Researcher: A tyrosine on a strand of head completion protein gp16, from an unclassified Caudoviricetes phage, lies amid the site our nanobody faces.

The target sequence, possibly a single domain, is: MYEEFPDVITFQSYVEQSNGEGGKTYKWVDEFTAAAHVQPISQEEYYKAQQLQTPIGYNIYTPYDDRIDKKMRVIYRGKIVTFIGDPVDLSGLQEITRIKGKEDGAYVG

The starting nanobody is: EVQLVESGGGLVQPGGSLRLSCAASGRTDNIDQMGWYRQAPGKGRELVAGIIVIVGFKGYADSVKGRFTISRDNAKNTLYLQMNSLRPEDTAVYYCAFEILDLSSTDFPNEYYWGQGTLVTVSS

Backbone model:
């Protein structure tokens, strides 16, 4: 078991649902879970974000996985976290992916 | 602003060793990753070794695994590259680079800082 990835996160995709009436609906479905290190911004920056009424930012580090796509979202400890930009293969080594995210509400499963 | 200064380059025979240093000054809080890159004449710049700070991961290009060791001295804000069993194809200008989080905006952009490079020549 690994100290550098003490957290568990779930990646969700927004999936089209056919309603059979010519319209389309969409819902978020779980794709997979992963070990992660979820680091919120520093305490100092956390207070700035709260004072400015902006969403709390996160750096999420997880083992490299080419399924990860910015169109997904992350569920972490009952919170919805959306991507800020593309996931990054740190140093290009296909070992660790960094995801920048922002809190986007509570997840009600 | 961050300034990076590399040192330790030089001329060495094949099979020899060198230790590169990269001294960082200025604002060095919130470092996300650190690395050594190299650029041989007429080639693009390539990663040699990197440290992903928050998780303590050290990674190496396949061409240097087992020969090079990256390390840091947090007390002195210095990044090192120990290069052993040097080969002529390791000849290049070596650059250190730091990626530092800029937390002044909600997008949390990363800022990249590069040194000016130190030349390593491996030749008989």
């Amino acid at each position: 078991m690994y100290e550098e990835f003490p957290d568990v996160i779930t990646f969700q995709s927004y999936v089209e649902q056919s309603n059979g009436e010519g319209g389309k609906t969409y819902k978020w479905v779980d794709e997979f879970t992963a070990a992660a290190h979820v680091q919120p911004i520093s305490q100092e920056e956390y207070y700035k974000a709260q004072q400015l009424q902006t969403p709390i930012g996160y750096n999420i580090y997880t083992p490299y996985d080419d399924r990860i796509d910015k169109k997904m979202r992350v569920i972490y400890r009952g919170k919805i976290v959306t991507f800020i930009g593309d996931p990054v293969d740190l140093s290009g080594l296909q070992e660790i992916t960094r995801i920048k995210g922002k809190e986007d509400g509570a997840y009600v499963g | 602003e961050v300034q990076l200064v590399e040192s330790g380059g030089g001329l060495v025979q094949p099979g020899g060793s060198l230790r590169l240093s990269c001294a960082a000054s200025g604002r060095t809080d919130n470092i996300d990753q650190m690395g050594w890159y190299r650029q041989a004449p007429g080639k693009g710049r390539e990663l040699v070794a990197g440290i992903i700070v928050i998780v303590g991961f050290k990674g190496y290009a396949d061409s240097v695994k087992g020969r090079f060791t990256i390390s840091r001295d947090n007390a002195k804000n210095t990044l090192y590259l120990q290069m052993n069993s040097l080969r002529p194809e390791d000849t290049a200008v070596y650059y250190c680079a730091f990626e530092i989080l800029d937390l002044s905006s909600t997008d949390f952009p990363n800022e990249y800082y590069w040194g000016q490079g130190t030349l390593v020549t491996v030749s008989s």

Modeller: That is target Tyr61, numbering each chain sequentially. Binder Asp32 hydrogen-bonds to it and pairs with target Arg98, while binder Ile52, Ile54 and Val55 pack against it. All structures and binding outcomes here are computed predictions, with no assay behind them.

Researcher: What does p.Ile54Val + p.Phe108Trp + p.Asn110Asp do?

Modeller: It is predicted to strengthen binding greatly and becomes the best design so far. In CDR3, Trp108 keeps the phenylalanine's contacts, extends its packing to target Gln43 and Lys100, and hydrogen-bonds to Asn59, which a phenyl ring cannot do. Asp110 trades a hydrogen bond to target Lys100 for a salt bridge with Arg98. Val54 in CDR2 packs as before. The backbone at binder 103 and 105 also bonds to target Gln43, though no substitution can take sole credit.

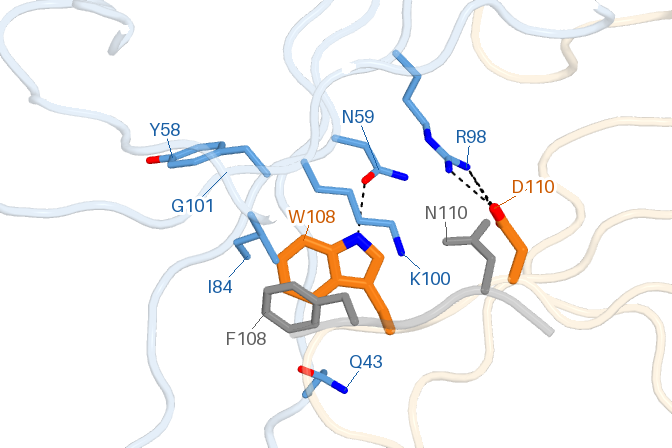
Binder p.Phe108Trp + p.Asn110Asp near target Asn59, Arg98 and Lys100, with old side chains gray, new ones orange and target residues blue. In every panel, a dashed line is a polar contact in that particular model; the description keeps to bonds found in a majority of the models.

Researcher: Building on that, p.Gln33Asn + p.Thr106Phe + p.Trp108Met?

Modeller: The calculation strongly disfavors it. Met108 only grazes target Lys100, giving up the indole's broad packing and hydrogen bonds. Phe106 covers some of that surface, including target Ile41 and Ile84, but loses threonine's bond to Tyr46. In CDR1, the shorter Asn33 no longer bonds to target Ser91. The new packing apparently cannot repay these losses.

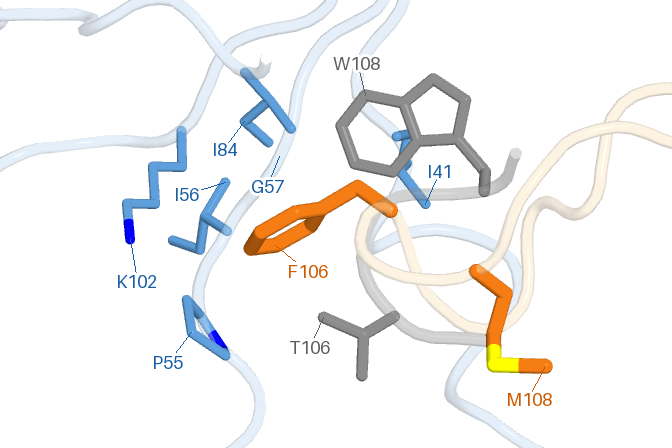
Binder p.Trp108Met + p.Thr106Phe near target Ile41, Gly57 and Ile84, with the old binder laid onto the new pose.

Researcher: And p.Ile52Phe + p.Asp102Trp + p.Leu103Asp?

Modeller: This is expected to reduce affinity sharply, and no reliable pose emerges. Ile52 in CDR2 normally nestles against target Tyr61, Leu90 and Ile96, where a ring may not fit. The CDR3 substitutions add bulk and move a charge near target Gln43, so the cause stays open.

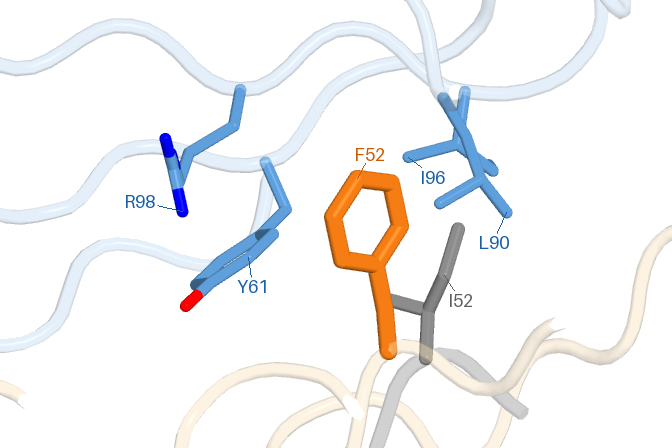
Binder p.Ile52Phe near target Tyr61, Leu90 and Ile96.

Researcher: How about p.Ser104Phe + p.Thr106Trp + p.Asp107Thr, all in CDR3?

Modeller: Predicted binding is far weaker, with no dependable placement. The variant removes Thr106, which bonds to target Tyr46, and Asp107, which pairs with target Lys102. Two large rings replacing small polar residues might also crowd the loop.

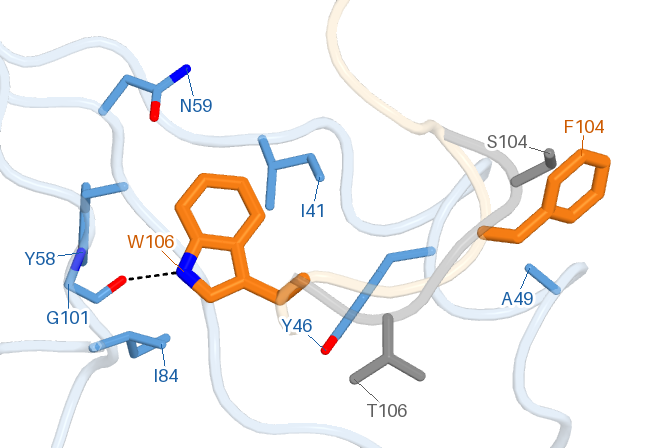
Binder p.Thr106Trp + p.Ser104Phe near target Ile41, Tyr46 and Ile84.

Researcher: What about p.Asp32Glu + p.Lys58Arg + p.Asp107Gly?

Modeller: It is heavily disfavored by the calculation. Glu32 in CDR1 preserves the bonds to target Tyr61 and Arg98, and position 58 in CDR2 makes no lasting contact either way. Gly107, however, loses aspartate's hold on target Ile84, Lys100 and Lys102, and the loop's backbone bonds to Gln43 disappear. Glycine's flexibility may loosen CDR3 here.

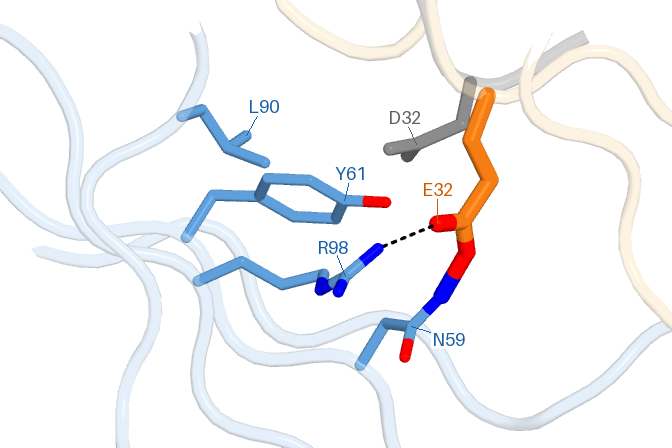
Binder p.Asp32Glu near target Tyr61 and Arg98.

Researcher: How does p.Ile31Val + p.Val55Leu + p.Phe57His fare?

Modeller: It is expected to enhance affinity and takes over as the best design so far. In CDR2, the longer Leu55 keeps target Phe5, His37 and Tyr61 and also reaches Ile96. His57 packs on target Glu95 and Ile96 as phenylalanine does, while adding a hydrogen bond to Glu95. A polar ring plausibly suits that half acidic, half greasy spot. Val31 in CDR1 has no steady contact.

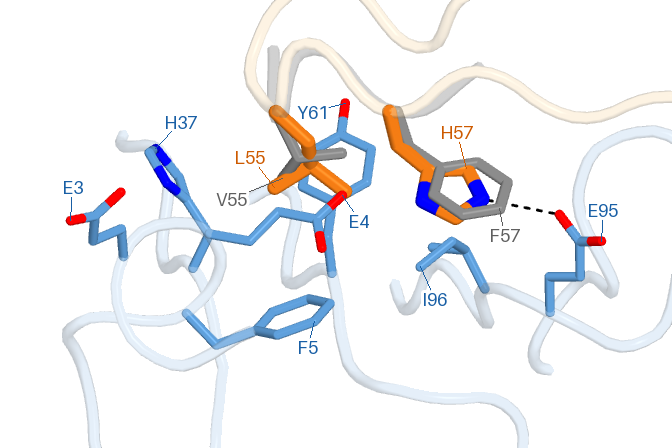
Binder p.Val55Leu + p.Phe57His near target Phe5, Tyr61, Glu95 and Ile96.

Researcher: With those kept, p.Lys58Thr + p.Leu101Gln + p.Asp107Gly?

Modeller: Predicted affinity is about unchanged, so these are not carried forward. Gln101 in CDR3 hydrogen-bonds to target Asn59, which leucine only brushes. Gly107 forfeits target Ile84 and the Lys102 salt bridge but this time keeps its backbone bond to Lys100. Position 58 stays marginal. Gains and losses may cancel.

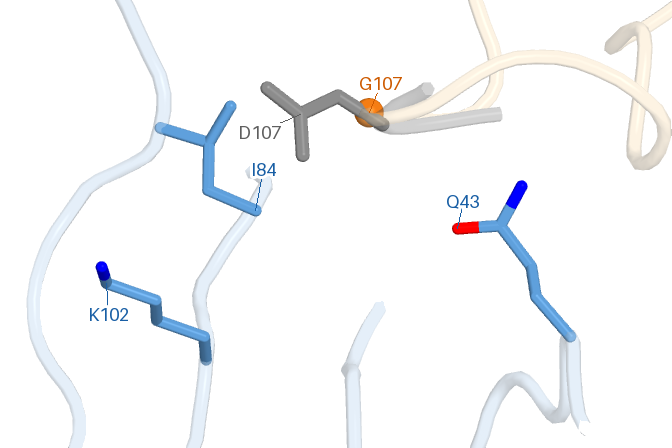
Binder p.Asp107Gly near target Gln43, Ile84 and Lys102.

Researcher: What happens with p.Ile52Leu + p.Val54Ile + p.Ser104Asn?

Modeller: The calculation goes strongly against it and finds no convincing pose. Ile54 is accommodated in the starting design, and Ser104 scarcely meets the target. That casts suspicion on Leu52, whose different branching may fit poorly against target Tyr61, Leu90 and Ile96, but nothing isolates it.

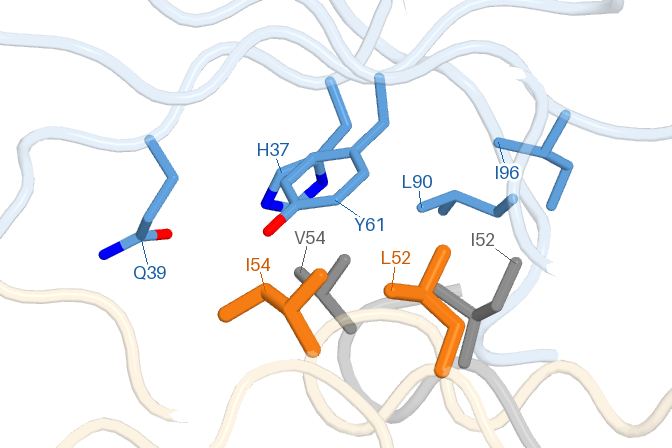
Binder p.Ile52Leu + p.Val54Ile near target His37, Tyr61, Leu90 and Ile96.

Researcher: And p.Ile52Phe + p.His57Val + p.Ser105Phe?

Modeller: This is predicted to weaken binding severely, leaving the pose uncertain. Besides enlarging position 52, it removes the ring that bonds to target Glu95 and adds bulk where the CDR3 backbone meets target Gln43. Any of these could be responsible.

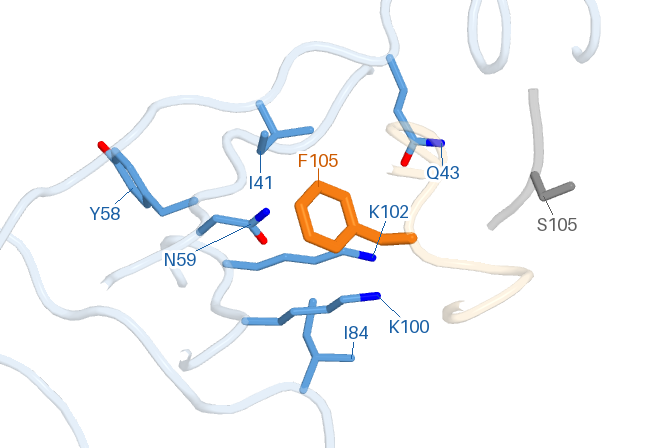
Binder p.Ser105Phe near target Ile41, Gln43 and Ile84, with the variant laid onto the earlier design's pose.

Researcher: What comes of p.Thr28Ile + p.Gln33Lys + p.Leu101Gln?

Modeller: The calculation favors it, making it the best design so far. In CDR1, Lys33 still packs on target Leu90 and replaces glutamine's bond to Ser91 with bonds to the backbone of both residues. An amine on a long arm suits a loop's exposed carbonyls. Gln101 again bonds to target Asn59, now with Asp107 retained, although that aspartate loses its backbone bond to target Lys100. Position 28 makes no steady contact.

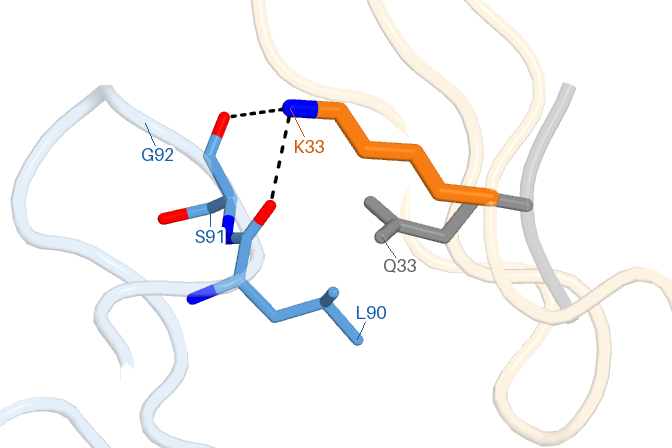
Binder p.Gln33Lys near target Leu90, Ser91 and Gly92.

Researcher: From there, p.Ile52His + p.Glu99Asn + p.Pro109Ile?

Modeller: Expected affinity falls steeply, and the complex cannot be placed with confidence. His52 brings a polar ring to a largely hydrophobic patch. In CDR3, Asn99 lacks the charge that pairs with target Arg98, and Pro109, though hardly in contact, may help shape the loop.

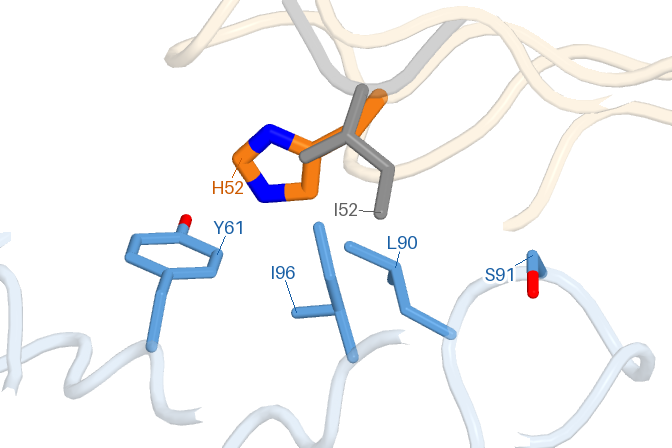
Binder p.Ile52His near target Tyr61, Leu90, Ser91 and Ile96.

Researcher: How about p.Met34Val + p.Lys58Thr + p.Asp107Gly?

Modeller: Binding is predicted to weaken greatly. Gly107 gives up target Ile84 and Lys102, and neighboring CDR3 residues lose their bonds to target Gln43 and Tyr46. Positions 34 and 58 have little or no contact, though Val34 could act indirectly. Since Gly107 is tolerated in one earlier combination, its cost seems to depend on whether the surrounding loop holds.

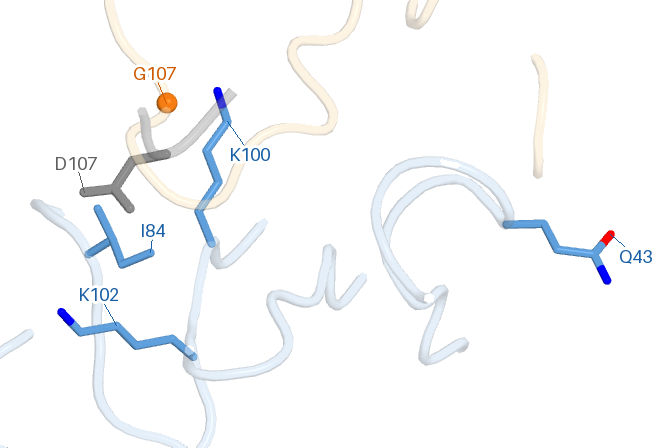
Binder p.Asp107Gly near target Gln43, Ile84, Lys100 and Lys102.

Researcher: What of p.Asp32Trp + p.His57Phe + p.Thr106Ile?

Modeller: It is expected to reduce affinity. Each new residue packs but sacrifices polar bonds: Trp32 with target Tyr61 and Arg98, Phe57 with Glu95, and Ile106 with Tyr46. This suggests that hydrophobic contact alone serves these spots less well.

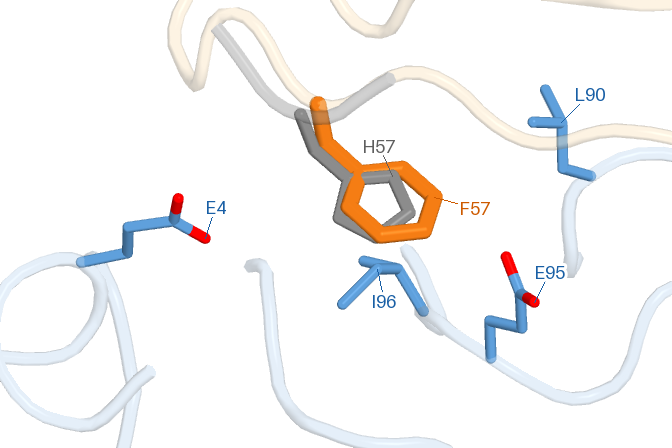
Binder p.His57Phe near target Glu95 and Ile96.

Researcher: And p.Val54His + p.His57Ile + p.Leu103Met?

Modeller: This is strongly disfavored by the calculation, with no trustworthy pose. His54 may crowd target His37 and Tyr61, where valine rests, and Ile57 cannot hydrogen-bond to target Glu95. Leu103 bonds through its backbone, so methionine's effect is unclear.

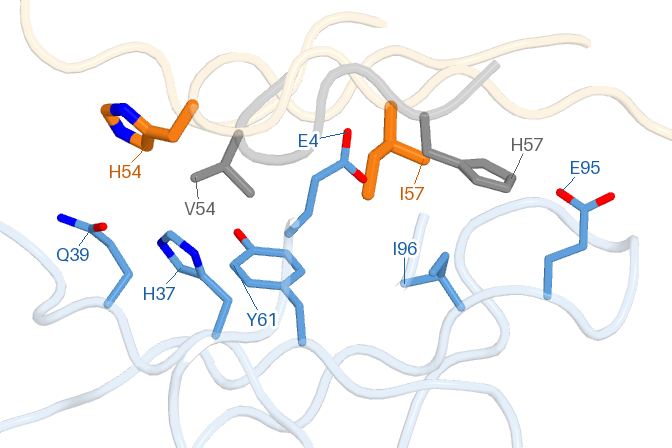
Binder p.His57Ile + p.Val54His near target His37, Tyr61, Glu95 and Ile96.

Researcher: What does p.Val54Tyr + p.Asp102His + p.Asp107Gln give?

Modeller: A large predicted loss of affinity. Tyr54 packs on target Gln39 and Tyr61 but leaves His37, and binder Leu55 loses target Phe5, as though the ring displaces CDR2. Neutral Gln107 loses target Ile84 and the Lys102 salt bridge, and the backbone bonds to Gln43 go too. A new backbone bond from His102 to target Lys100 apparently cannot compensate.

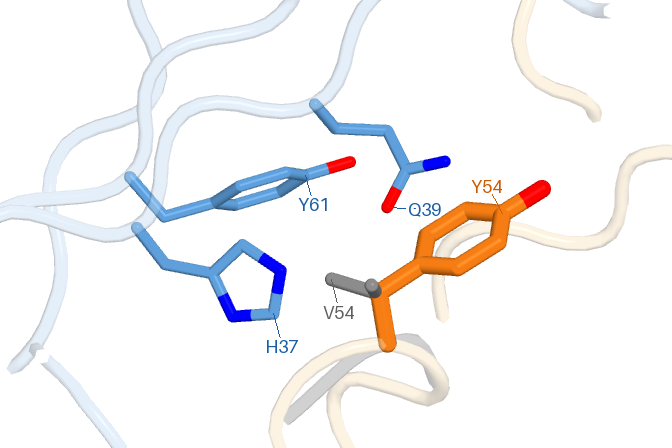
Binder p.Val54Tyr near target His37, Gln39 and Tyr61.

Researcher: How does p.Asp32Glu + p.Ser104Thr + p.Ser105Asn compare?

Modeller: It is predicted to weaken binding, and the pose shifts. Glu32 keeps aspartate's bonds and Thr104 remains peripheral, but Asn105 leaves target Gln43 for the backbone of Pro55 and Gly57. Binder Ile52 loses target Tyr61, and Glu99 loses Arg98. New polar contacts form, seemingly at the expense of better ones.

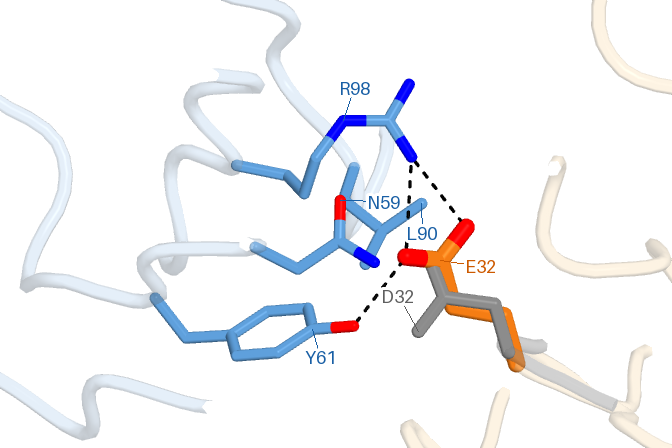
Binder p.Asp32Glu near target Tyr61, Leu90 and Arg98.

Researcher: And p.Asp32Gly + p.Glu99Ala + p.Leu103Asn?

Modeller: The calculation disfavors it. Gly32 and Ala99 make no steady contact, removing two salt bridges to target Arg98 and a hydrogen bond to Tyr61. Asn103 swaps the backbone bond to target Gln43 for packing on Ile41. The binder shifts and Ile52 slips off target Tyr61, so the acids may help hold it in register.

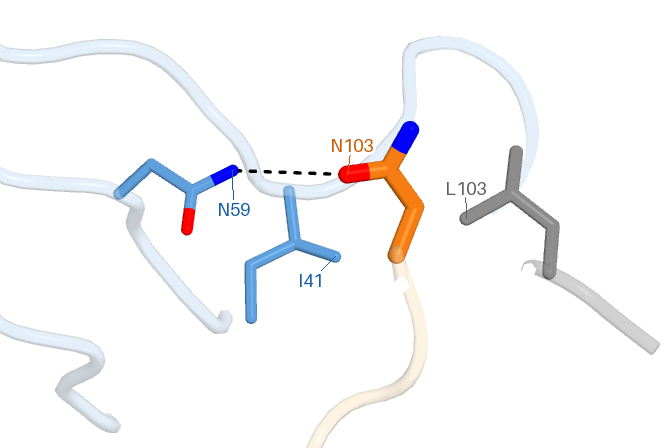
Binder p.Leu103Asn near target Ile41 and Asn59, with the old binder laid onto the new pose.

Researcher: Which design comes out best overall?

Modeller: The one carrying p.Thr28Ile + p.Ile31Val + p.Gln33Lys + p.Ile54Val + p.Val55Leu + p.Phe57His + p.Leu101Gln + p.Phe108Trp + p.Asn110Asp. It is predicted to bind far more strongly than the start, with a confidently modelled interface.

Its sequence is: EVQLVESGGGLVQPGGSLRLSCAASGRIDNVDKMGWYRQAPGKGRELVAGIIVVLGHKGYADSVKGRFTISRDNAKNTLYLQMNSLRPEDTAVYYCAFEIQDLSSTDWPDEYYWGQGTLVTVSS

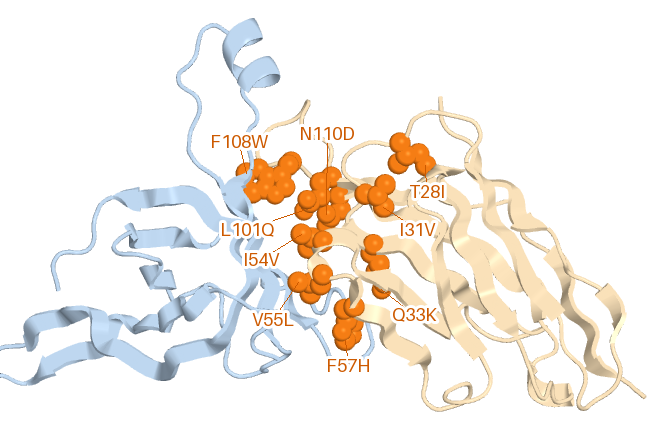
The whole final complex, with the target pale blue, the binder pale orange and side chains that differ from the start as orange spheres.

Researcher: So what does this target want from a binder?

Modeller: The predictions favor aliphatic side chains around target Tyr61, supplied by binder Ile52, Val54 and Leu55, and Trp108 spread over target Ile41 and Ile84 while bonding to Asn59. They favor acids facing the target's basic residues: Asp32, Glu99 and Asp110 at Arg98, Asp110 also at Lys100, and Asp107 at Lys102. Hydrogen bonds complete the fit, from binder Lys33 to the backbone of target Leu90 and Ser91, His57 to Glu95, Gln101 to Asn59, and Thr106 to Tyr46.

Although substitutions always come in groups, the predictions argue against replacing Ile52 or Trp108, putting rings at 54, stripping those acids, or adding bulk at 104 to 106, in the stretch of CDR3 whose backbone holds target Gln43.